The starting design was a 121-residue nanobody that sat against a DUF3489 domain-containing protein from Maricaulis, holding it with all three CDR loops and a little of the framework. These structures and outcomes are all model predictions, so experiments might find different effects on binding. Numbering runs sequentially along each chain rather than by an antibody scheme.

Target sequence: MPTTSIPADQVLAPGKTQTRKTGYRTGTKKARLLDLLAPAKGVTVDHLAATLGWLPHTTRAALTGLKKDGVVIEKLPPLKDTNHSRYRLAREG

Starting nanobody: QVQLQESGGGLVQPGGSLRLSCAASGRIGRSDLASWFRQAPGKEREFVAVAFGSGGITFYADSVQGRFTVSRDDAKNTVYLQMNSLKPEDTAVYYCAILNLGYDYYGKRYWGQGTQVTVSA

The predicted pose of the binder on its target:
Amino acid sequence: MPTTSIPADQVLAPGKTQTRKTGYRTGTKKARLLDLLAPAKGVTVDHLAATLGWLPHTTRAALTGLKKDGVVIEKLPPLKDTNHSRYRLAREG
Amino acid sequence: QVQLQESGGGLVQPGGSLRLSCAASGRIGRSDLASWFRQAPGKEREFVAVAFGSGGITFYADSVQGRFTVSRDDAKNTVYLQMNSLKPEDTAVYYCAILNLGYDYYGKRYWGQGTQVTVSA
Repeated sequence: MPTTSIPADQVLAPGKTQTRKTGYRTGTKKARLLDLLAPAKGVTVDHLAATLGWLPHTTRAALTGLKKDGVVIEKLPPLKDTNHSRYRLAREG
Repeated sequence: QVQLQESGGGLVQPGGSLRLSCAASGRIGRSDLASWFRQAPGKEREFVAVAFGSGGITFYADSVQGRFTVSRDDAKNTVYLQMNSLKPEDTAVYYCAILNLGYDYYGKRYWGQGTQVTVSA
């Protein structure tokens, strides 16, 4: 069963900032954003931002960027007892 | 429910080409995300390419842009990765993955078992 590896740089040398040296370890942020938008239940901007490590306004801009790339994103009403719209990739019937 | 099997891997010289195939045991939905990932020894699995929807939208990792082409034949339930201008850095196990947008409330991702690609002089 494939799993995402734990980033080794989060446990590395004290007092030193570790950065990844290659682009092979992570996919593009657009690809990760698509994956997070795939579930039928949808996802709020706040949950997207938290998962990606972004501010909410950066996250909204990224959603706009996907739409400009031709990705159709549906807006779903908030879940019961919540106030935040959810977003997901458009479904094929 | 969907089982995926990759094929087409092998040993190739730098500058060479390979075409990977991924056969699905069930129907691939037109909106499903068909992706390729790879994992080199000692490294984390990384995204390579995705083909999304019937509109032919594709995205690629920067490291493969212009050299790799992802495609899909939904009638044959098969996903392809054409890999050109291969480099030693492309050496990895390549995994096919399908993320189902159909009935899955949480978005179930199906993984293949992988095919080895080795680029060596």

The binder's framework residue F47 and CDR1 residue L33 lay on a target helix, around A31 and L34. In CDR2, F52, I57 and F59 gathered around the target's V71. CDR3 ran past the target's D35 and A38 to K41 and R91, while the binder's R30 and S31 hydrogen-bonded to the target's E92. This design was the first parent, the running best against which a trial was compared.

Trial 1 changed G to N at position 29 in CDR1, and G to W at 102 and R to N at 109 in CDR3. The variant ranked worse, and the model could not place it reliably. The glycines had only grazed the target's E92 and R91, but R109 had formed a salt bridge with its D35. Losing that charge may have mattered, as may replacing two flexible glycines.

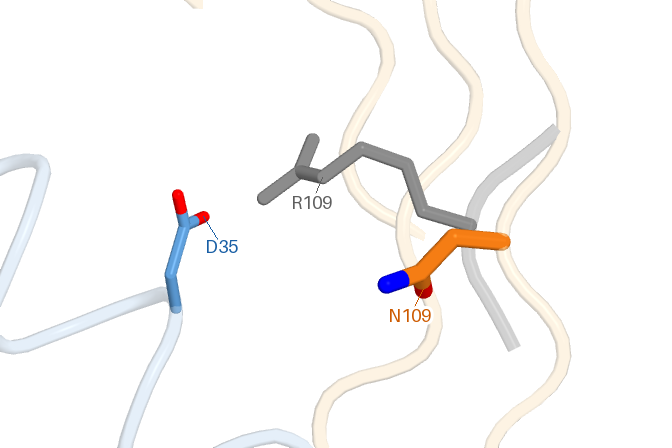
R to N at 109 near the target's D35, overlaid on the parent's pose, with the old side chain gray, the new one orange and target residues blue. Throughout, dashed lines are the polar contacts of just the one model drawn; the discussion ignores those that don't recur across predictions.

Trial 2 made two CDR3 substitutions, L to F at position 99 and L to Q at 101, and gave a poorer predicted binder with an uncertain pose. L99 had rested on the target's D35 and A38. L101 had packed against A38, L89 and R91, with a backbone hydrogen bond to R91. Either the bulkier ring or the polar amide could have disturbed this fit.

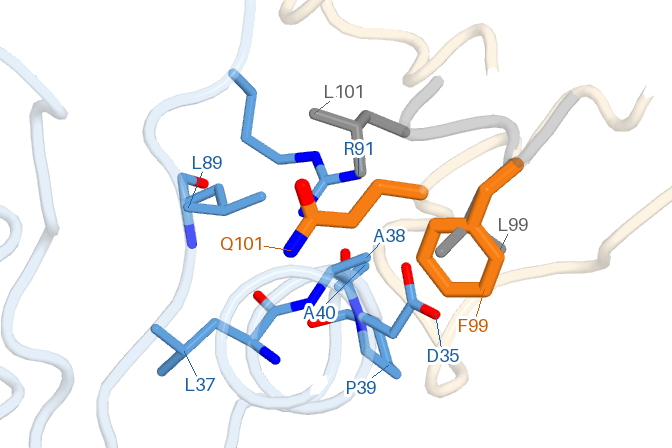
L to F at 99 and L to Q at 101, overlaid near the target's D35, A38, L89 and R91.

In trial 3, R to I at position 30 and Y to N at 106 made the modelled interface deteriorate, leaving no dependable pose. R30 had lain against the target's E92, and CDR3's Y106 against K41. Both replacements were shorter and perhaps could not reach those partners.

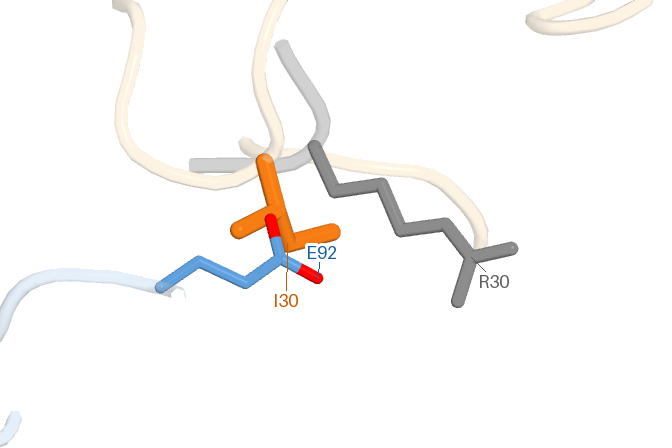
R to I at 30, overlaid beside the target's E92.

Trial 4 combined L to K at position 33, L to F at 101 and Y to R at 106. It was inferior by the score and did not dock convincingly. Lysine brought charge where L33 had met the target's hydrophobic L34, arginine replaced a ring next to the positive K41, and phenylalanine added bulk by A38. Any of these could have been responsible.

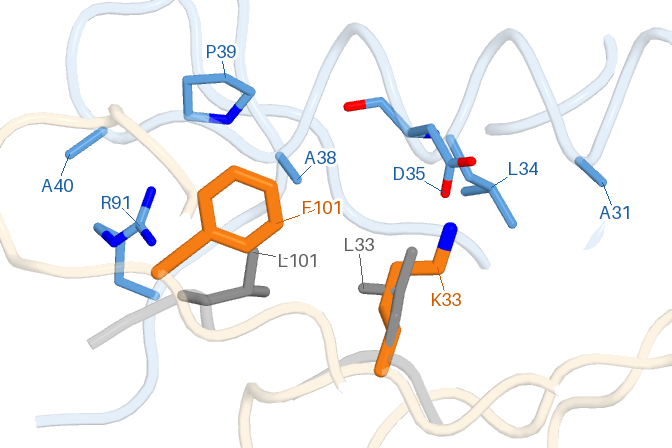
L to K at 33 and L to F at 101, overlaid near the target's L34, A38 and R91.

With Y to H at position 105 alone, trial 5 was predicted to bind more weakly, in no settled orientation. Y105 had packed on the target's K41 and made backbone hydrogen bonds with A40 and K41. Histidine keeps the same backbone, so the larger ring may have helped position this part of CDR3.

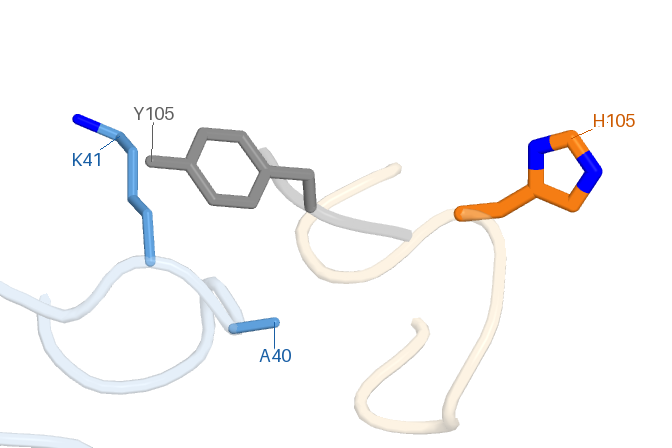
Y to H at 105, overlaid beside the target's A40 and K41.

Trial 6, F to S at position 59, ranked worse and lacked a reliable pose. The phenylalanine had covered a broad patch formed by the target's K30, L34, L66, D69 and V71. A small, polar serine would probably leave its hydrophobic parts exposed.

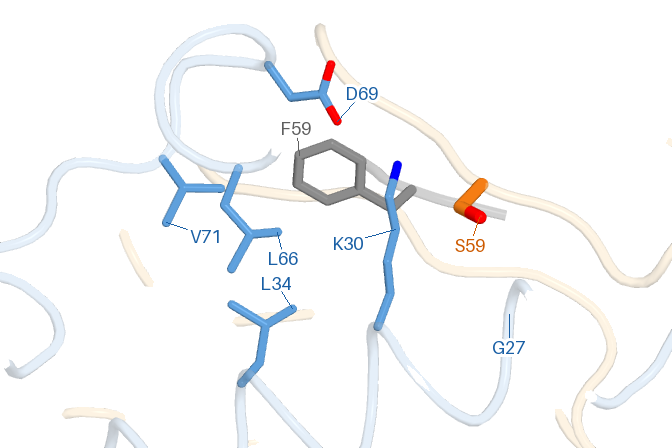
F to S at 59, with the target's K30, L34, L66, D69 and V71.

The modelled interface also deteriorated in trial 7, with L to E at position 101, and the placement became uncertain. Glutamate might have paired with the target's R91, but it also put a charge where leucine had touched the nonpolar A38 and L89. That packing seemed to matter more.

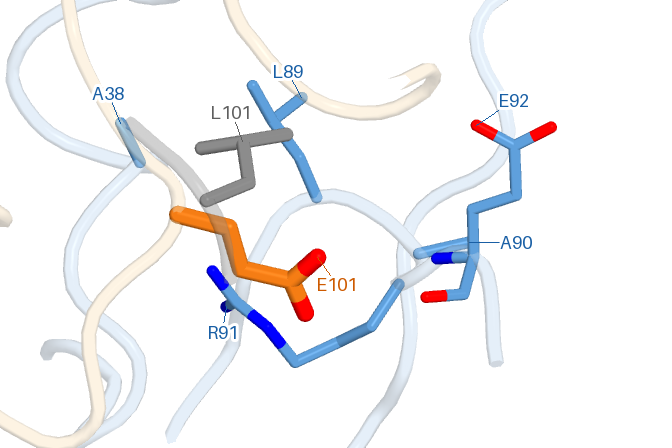
L to E at 101, overlaid near the target's A38, L89 and R91.

Trial 8 tried F to D at position 59, yielding a poorer predicted binder that the model could not seat with confidence. Aspartate removed the ring from the target's L34 and L66 and brought negative charge near D69. The neighbouring K30 apparently offered too little compensation.

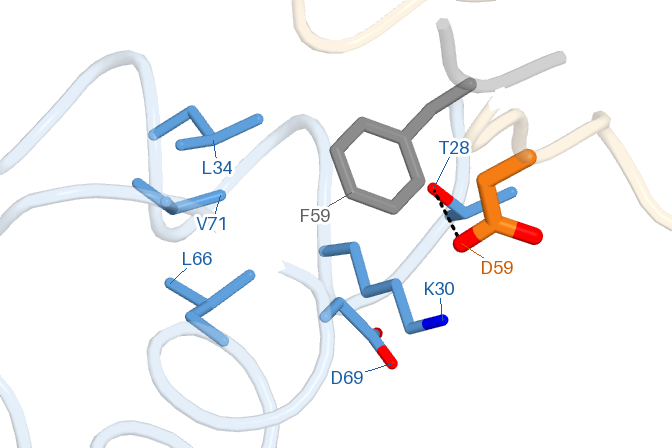
F to D at 59, with the target's K30, L34, L66 and D69.

L to I at position 99, in trial 9, ranked worse, again without a trustworthy pose. Isoleucine is about as hydrophobic as leucine but branches closer to the backbone. That shape may have suited the loop, or the surface at the target's D35 and A38, less well.

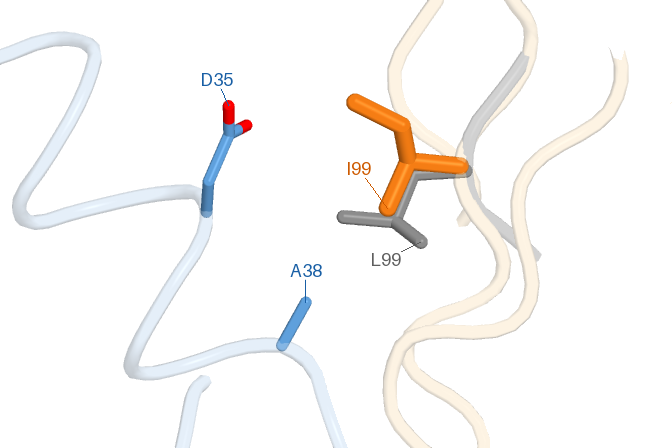
L to I at 99, overlaid beside the target's D35 and A38.

Trial 10 changed S to T at position 54 in CDR2 and was inferior by the score, with its placement unresolved. S54 had only brushed the target's E92, so the contacts did not explain the result.

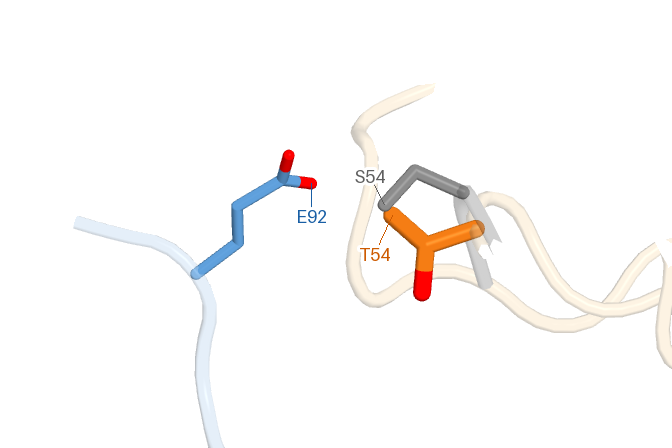
S to T at 54, overlaid near the target's E92.

Trial 11 brought together F to V at position 52, L to F at 101 and R to Q at 109. Predicted binding weakened, and no clear pose emerged. The substitutions shrank the side chain on the target's V71, enlarged the one by A38 and L89, and removed the charge facing D35. Their effects could not be separated.

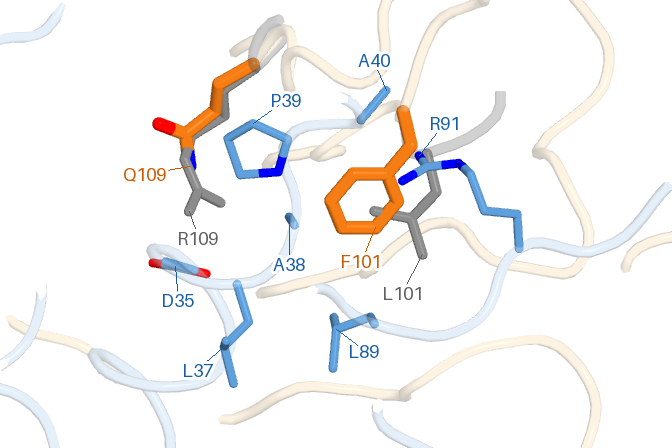
L to F at 101 and R to Q at 109, overlaid near the target's D35, A38, L89 and R91.

In trial 12, G to D at position 102 and Y to N at 105 ranked worse and left the docking in doubt. An acid near the target's R91 looked complementary, but it cost the loop a flexible glycine, while asparagine removed the ring that had rested on K41.

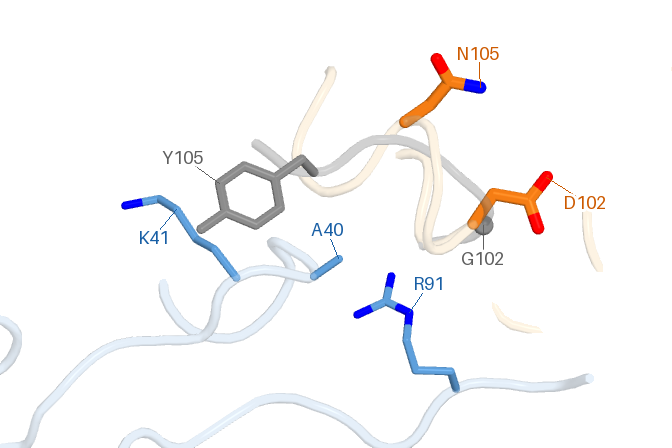
G to D at 102 and Y to N at 105, overlaid near the target's A40, K41 and R91.

Trial 13 changed L to K at position 99 and G to R at 102. It ranked far better and became the parent. K99 formed a salt bridge with the target's D35 and a hydrogen bond to its backbone, whereas R102 only skimmed E92 and G93. The pose shifted, bringing the binder's D62 against the target's R25 and Y105 onto A40, while L101 lost its hydrogen bond to R91 and Y106 left K41. Added positive charge near acidic residues may have helped, but neither substitution could be credited alone.

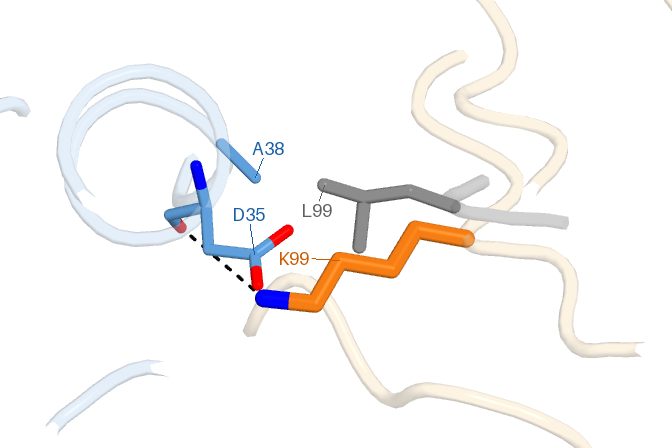
L to K at 99, with the target's D35 and A38.

Trial 14 made R to Y at position 30, F to Y at 59 and D to F at 104. The result was a far poorer predicted binder with no firm pose. R30 had contacted the target's E92, F59 had covered the patch around L34 and L66, and CDR3's D104 had grazed R91. Two charges near opposite charges were lost, though the cause remained unclear.

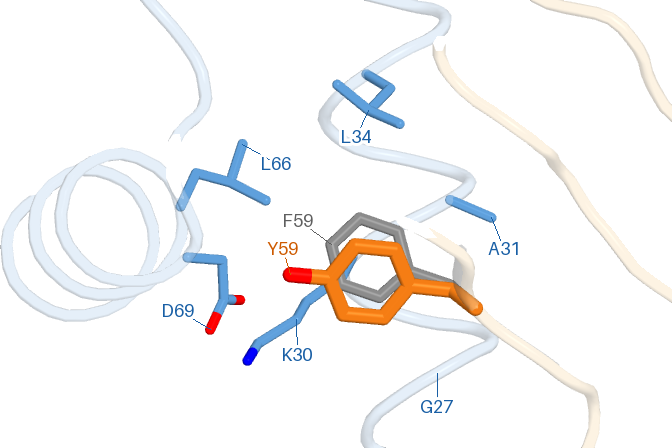
F to Y at 59, overlaid near the target's K30, L34, L66 and D69.

With R to Y at position 27 in CDR1 and F to L at 59, the modelled interface deteriorated sharply in trial 15. Position 27 made no lasting contact before or after. As the pose shifted, L59 touched only the target's K30 and A31, giving up G27, L34, L66 and D69. This suggested that hydrophobicity could not replace a ring's reach, although an indirect effect from position 27 was possible.

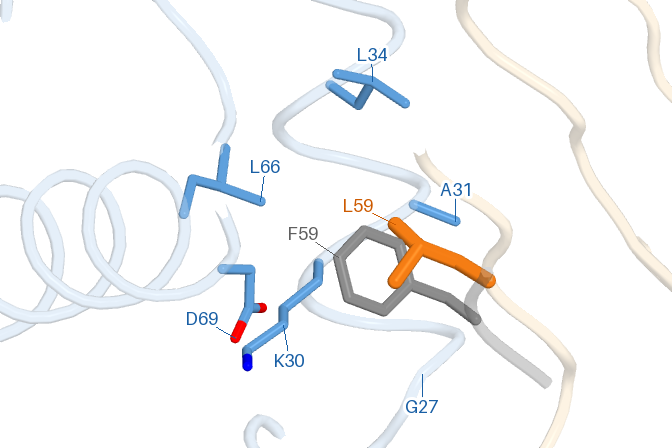
F to L at 59, with the target's K30, A31, L34, L66 and D69.

Trial 16 made three CDR2 substitutions: F to Y at position 52, G to R at 53 and F to Y at 59. Predicted to bind more tightly, it became the parent. Y52 stayed on the target's V71, left L89 and hydrogen-bonded to the backbone of V72. Y59 kept the ring's packing and added a hydrogen bond to D69, while R53 lightly touched V72 and A90. The pose moved, with the binder's I57 trading V71 for D69, D62 bonding to the backbone of Y24, and K99 reaching A38. Tyrosine plausibly suited both sites by pairing a hydrophobic face with a polar tip, though Y59 had also been in trial 14 and its own contribution was not isolated.

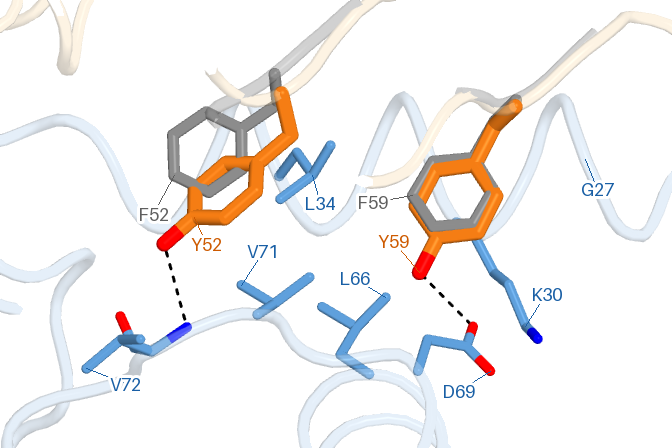
F to Y at 52 and 59, with the target's L34, L66, D69, V71 and V72.

Trial 17 restored the original residue with K to L at position 99, proved superior by the score and was carried forward. Leucine still packed on the target's D35 and A38 but gave up the salt bridge. Elsewhere, the binder's R53 gained a salt bridge with E92, and D62 lost contact with Y24. Lysine was therefore dispensable in this parent, hinting that R102 had mattered in trial 13.

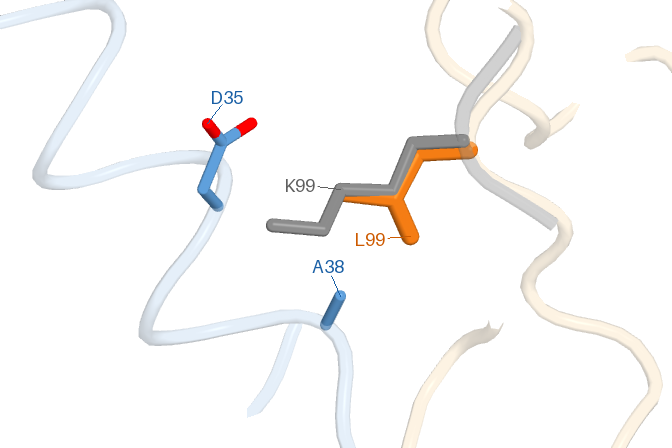
K to L at 99, with the target's D35 and A38.

In trial 18, L to F at position 33 and L to R at 99 ranked worse. F33 added the target's D35 to its contacts with L34 and L89, and R99 formed a salt bridge and a hydrogen bond with D35. However, the binder's V50 left A31, Y52 lost its bond to V72, and R53 lost its salt bridge to E92. The larger side chains may have gained local contacts at the expense of CDR2's fit.

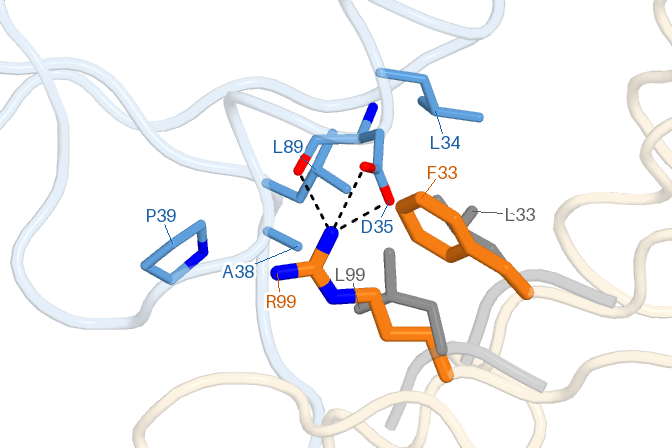
L to F at 33 and L to R at 99, with the target's L34, D35, A38 and L89.

Trial 19, Y to A at position 59, was predicted to bind far more weakly. Alanine touched only the target's K30, losing the packing on G27, L34, L66 and D69 and the hydrogen bond to D69. The binder's I57 regained V71, which evidently did not compensate.

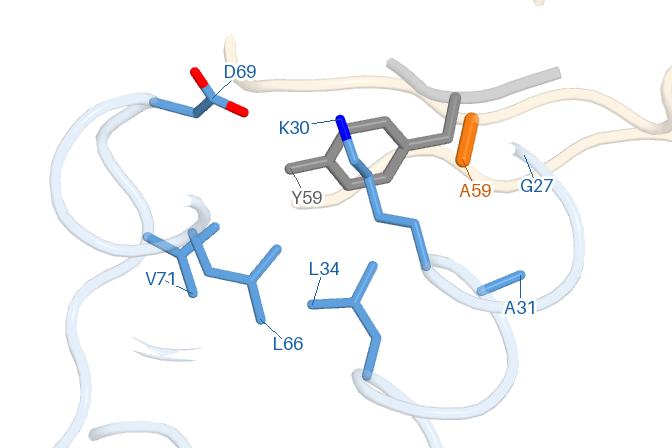
Y to A at 59, with the target's G27, K30, L34, L66 and D69.

The best design overall came from trial 17. It ranked far better than the start, had a confidently predicted interface, and carried Y52, R53, Y59 and R102 as its substitutions.

Final nanobody: QVQLQESGGGLVQPGGSLRLSCAASGRIGRSDLASWFRQAPGKEREFVAVAYRSGGITYYADSVQGRFTVSRDDAKNTVYLQMNSLKPEDTAVYYCAILNLRYDYYGKRYWGQGTQVTVSA

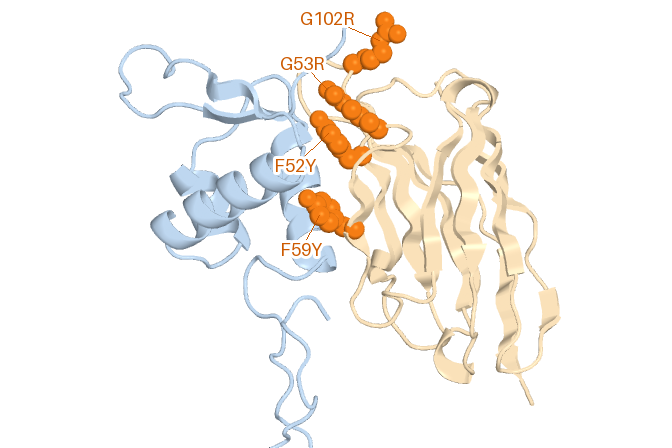
The final complex, with the target pale blue, the binder pale orange and side chains that differ from the start as orange spheres.

For this target, the predictions favored above all an aromatic ring at binder position 59, spanning the target's K30, L34, L66 and D69. Small or acidic residues fared poorly there, as did the variant with leucine. The best design used tyrosines at 59 and 52, combining packing with hydrogen bonds to D69 and the V72 backbone.

Around that anchor, the best model placed hydrophobic side chains at 33, 47 and 50 against the target's helix, and leucines at 99 and 101 beside A38. Arginines at 30 and 53 paired with the target's E92, and R109 with D35. R102 was worth keeping, although its contacts did not explain its apparent benefit. The predictions argued against isoleucine at 99, glutamate at 101, and adding bulk or charge for a new contact where the existing packing already fitted.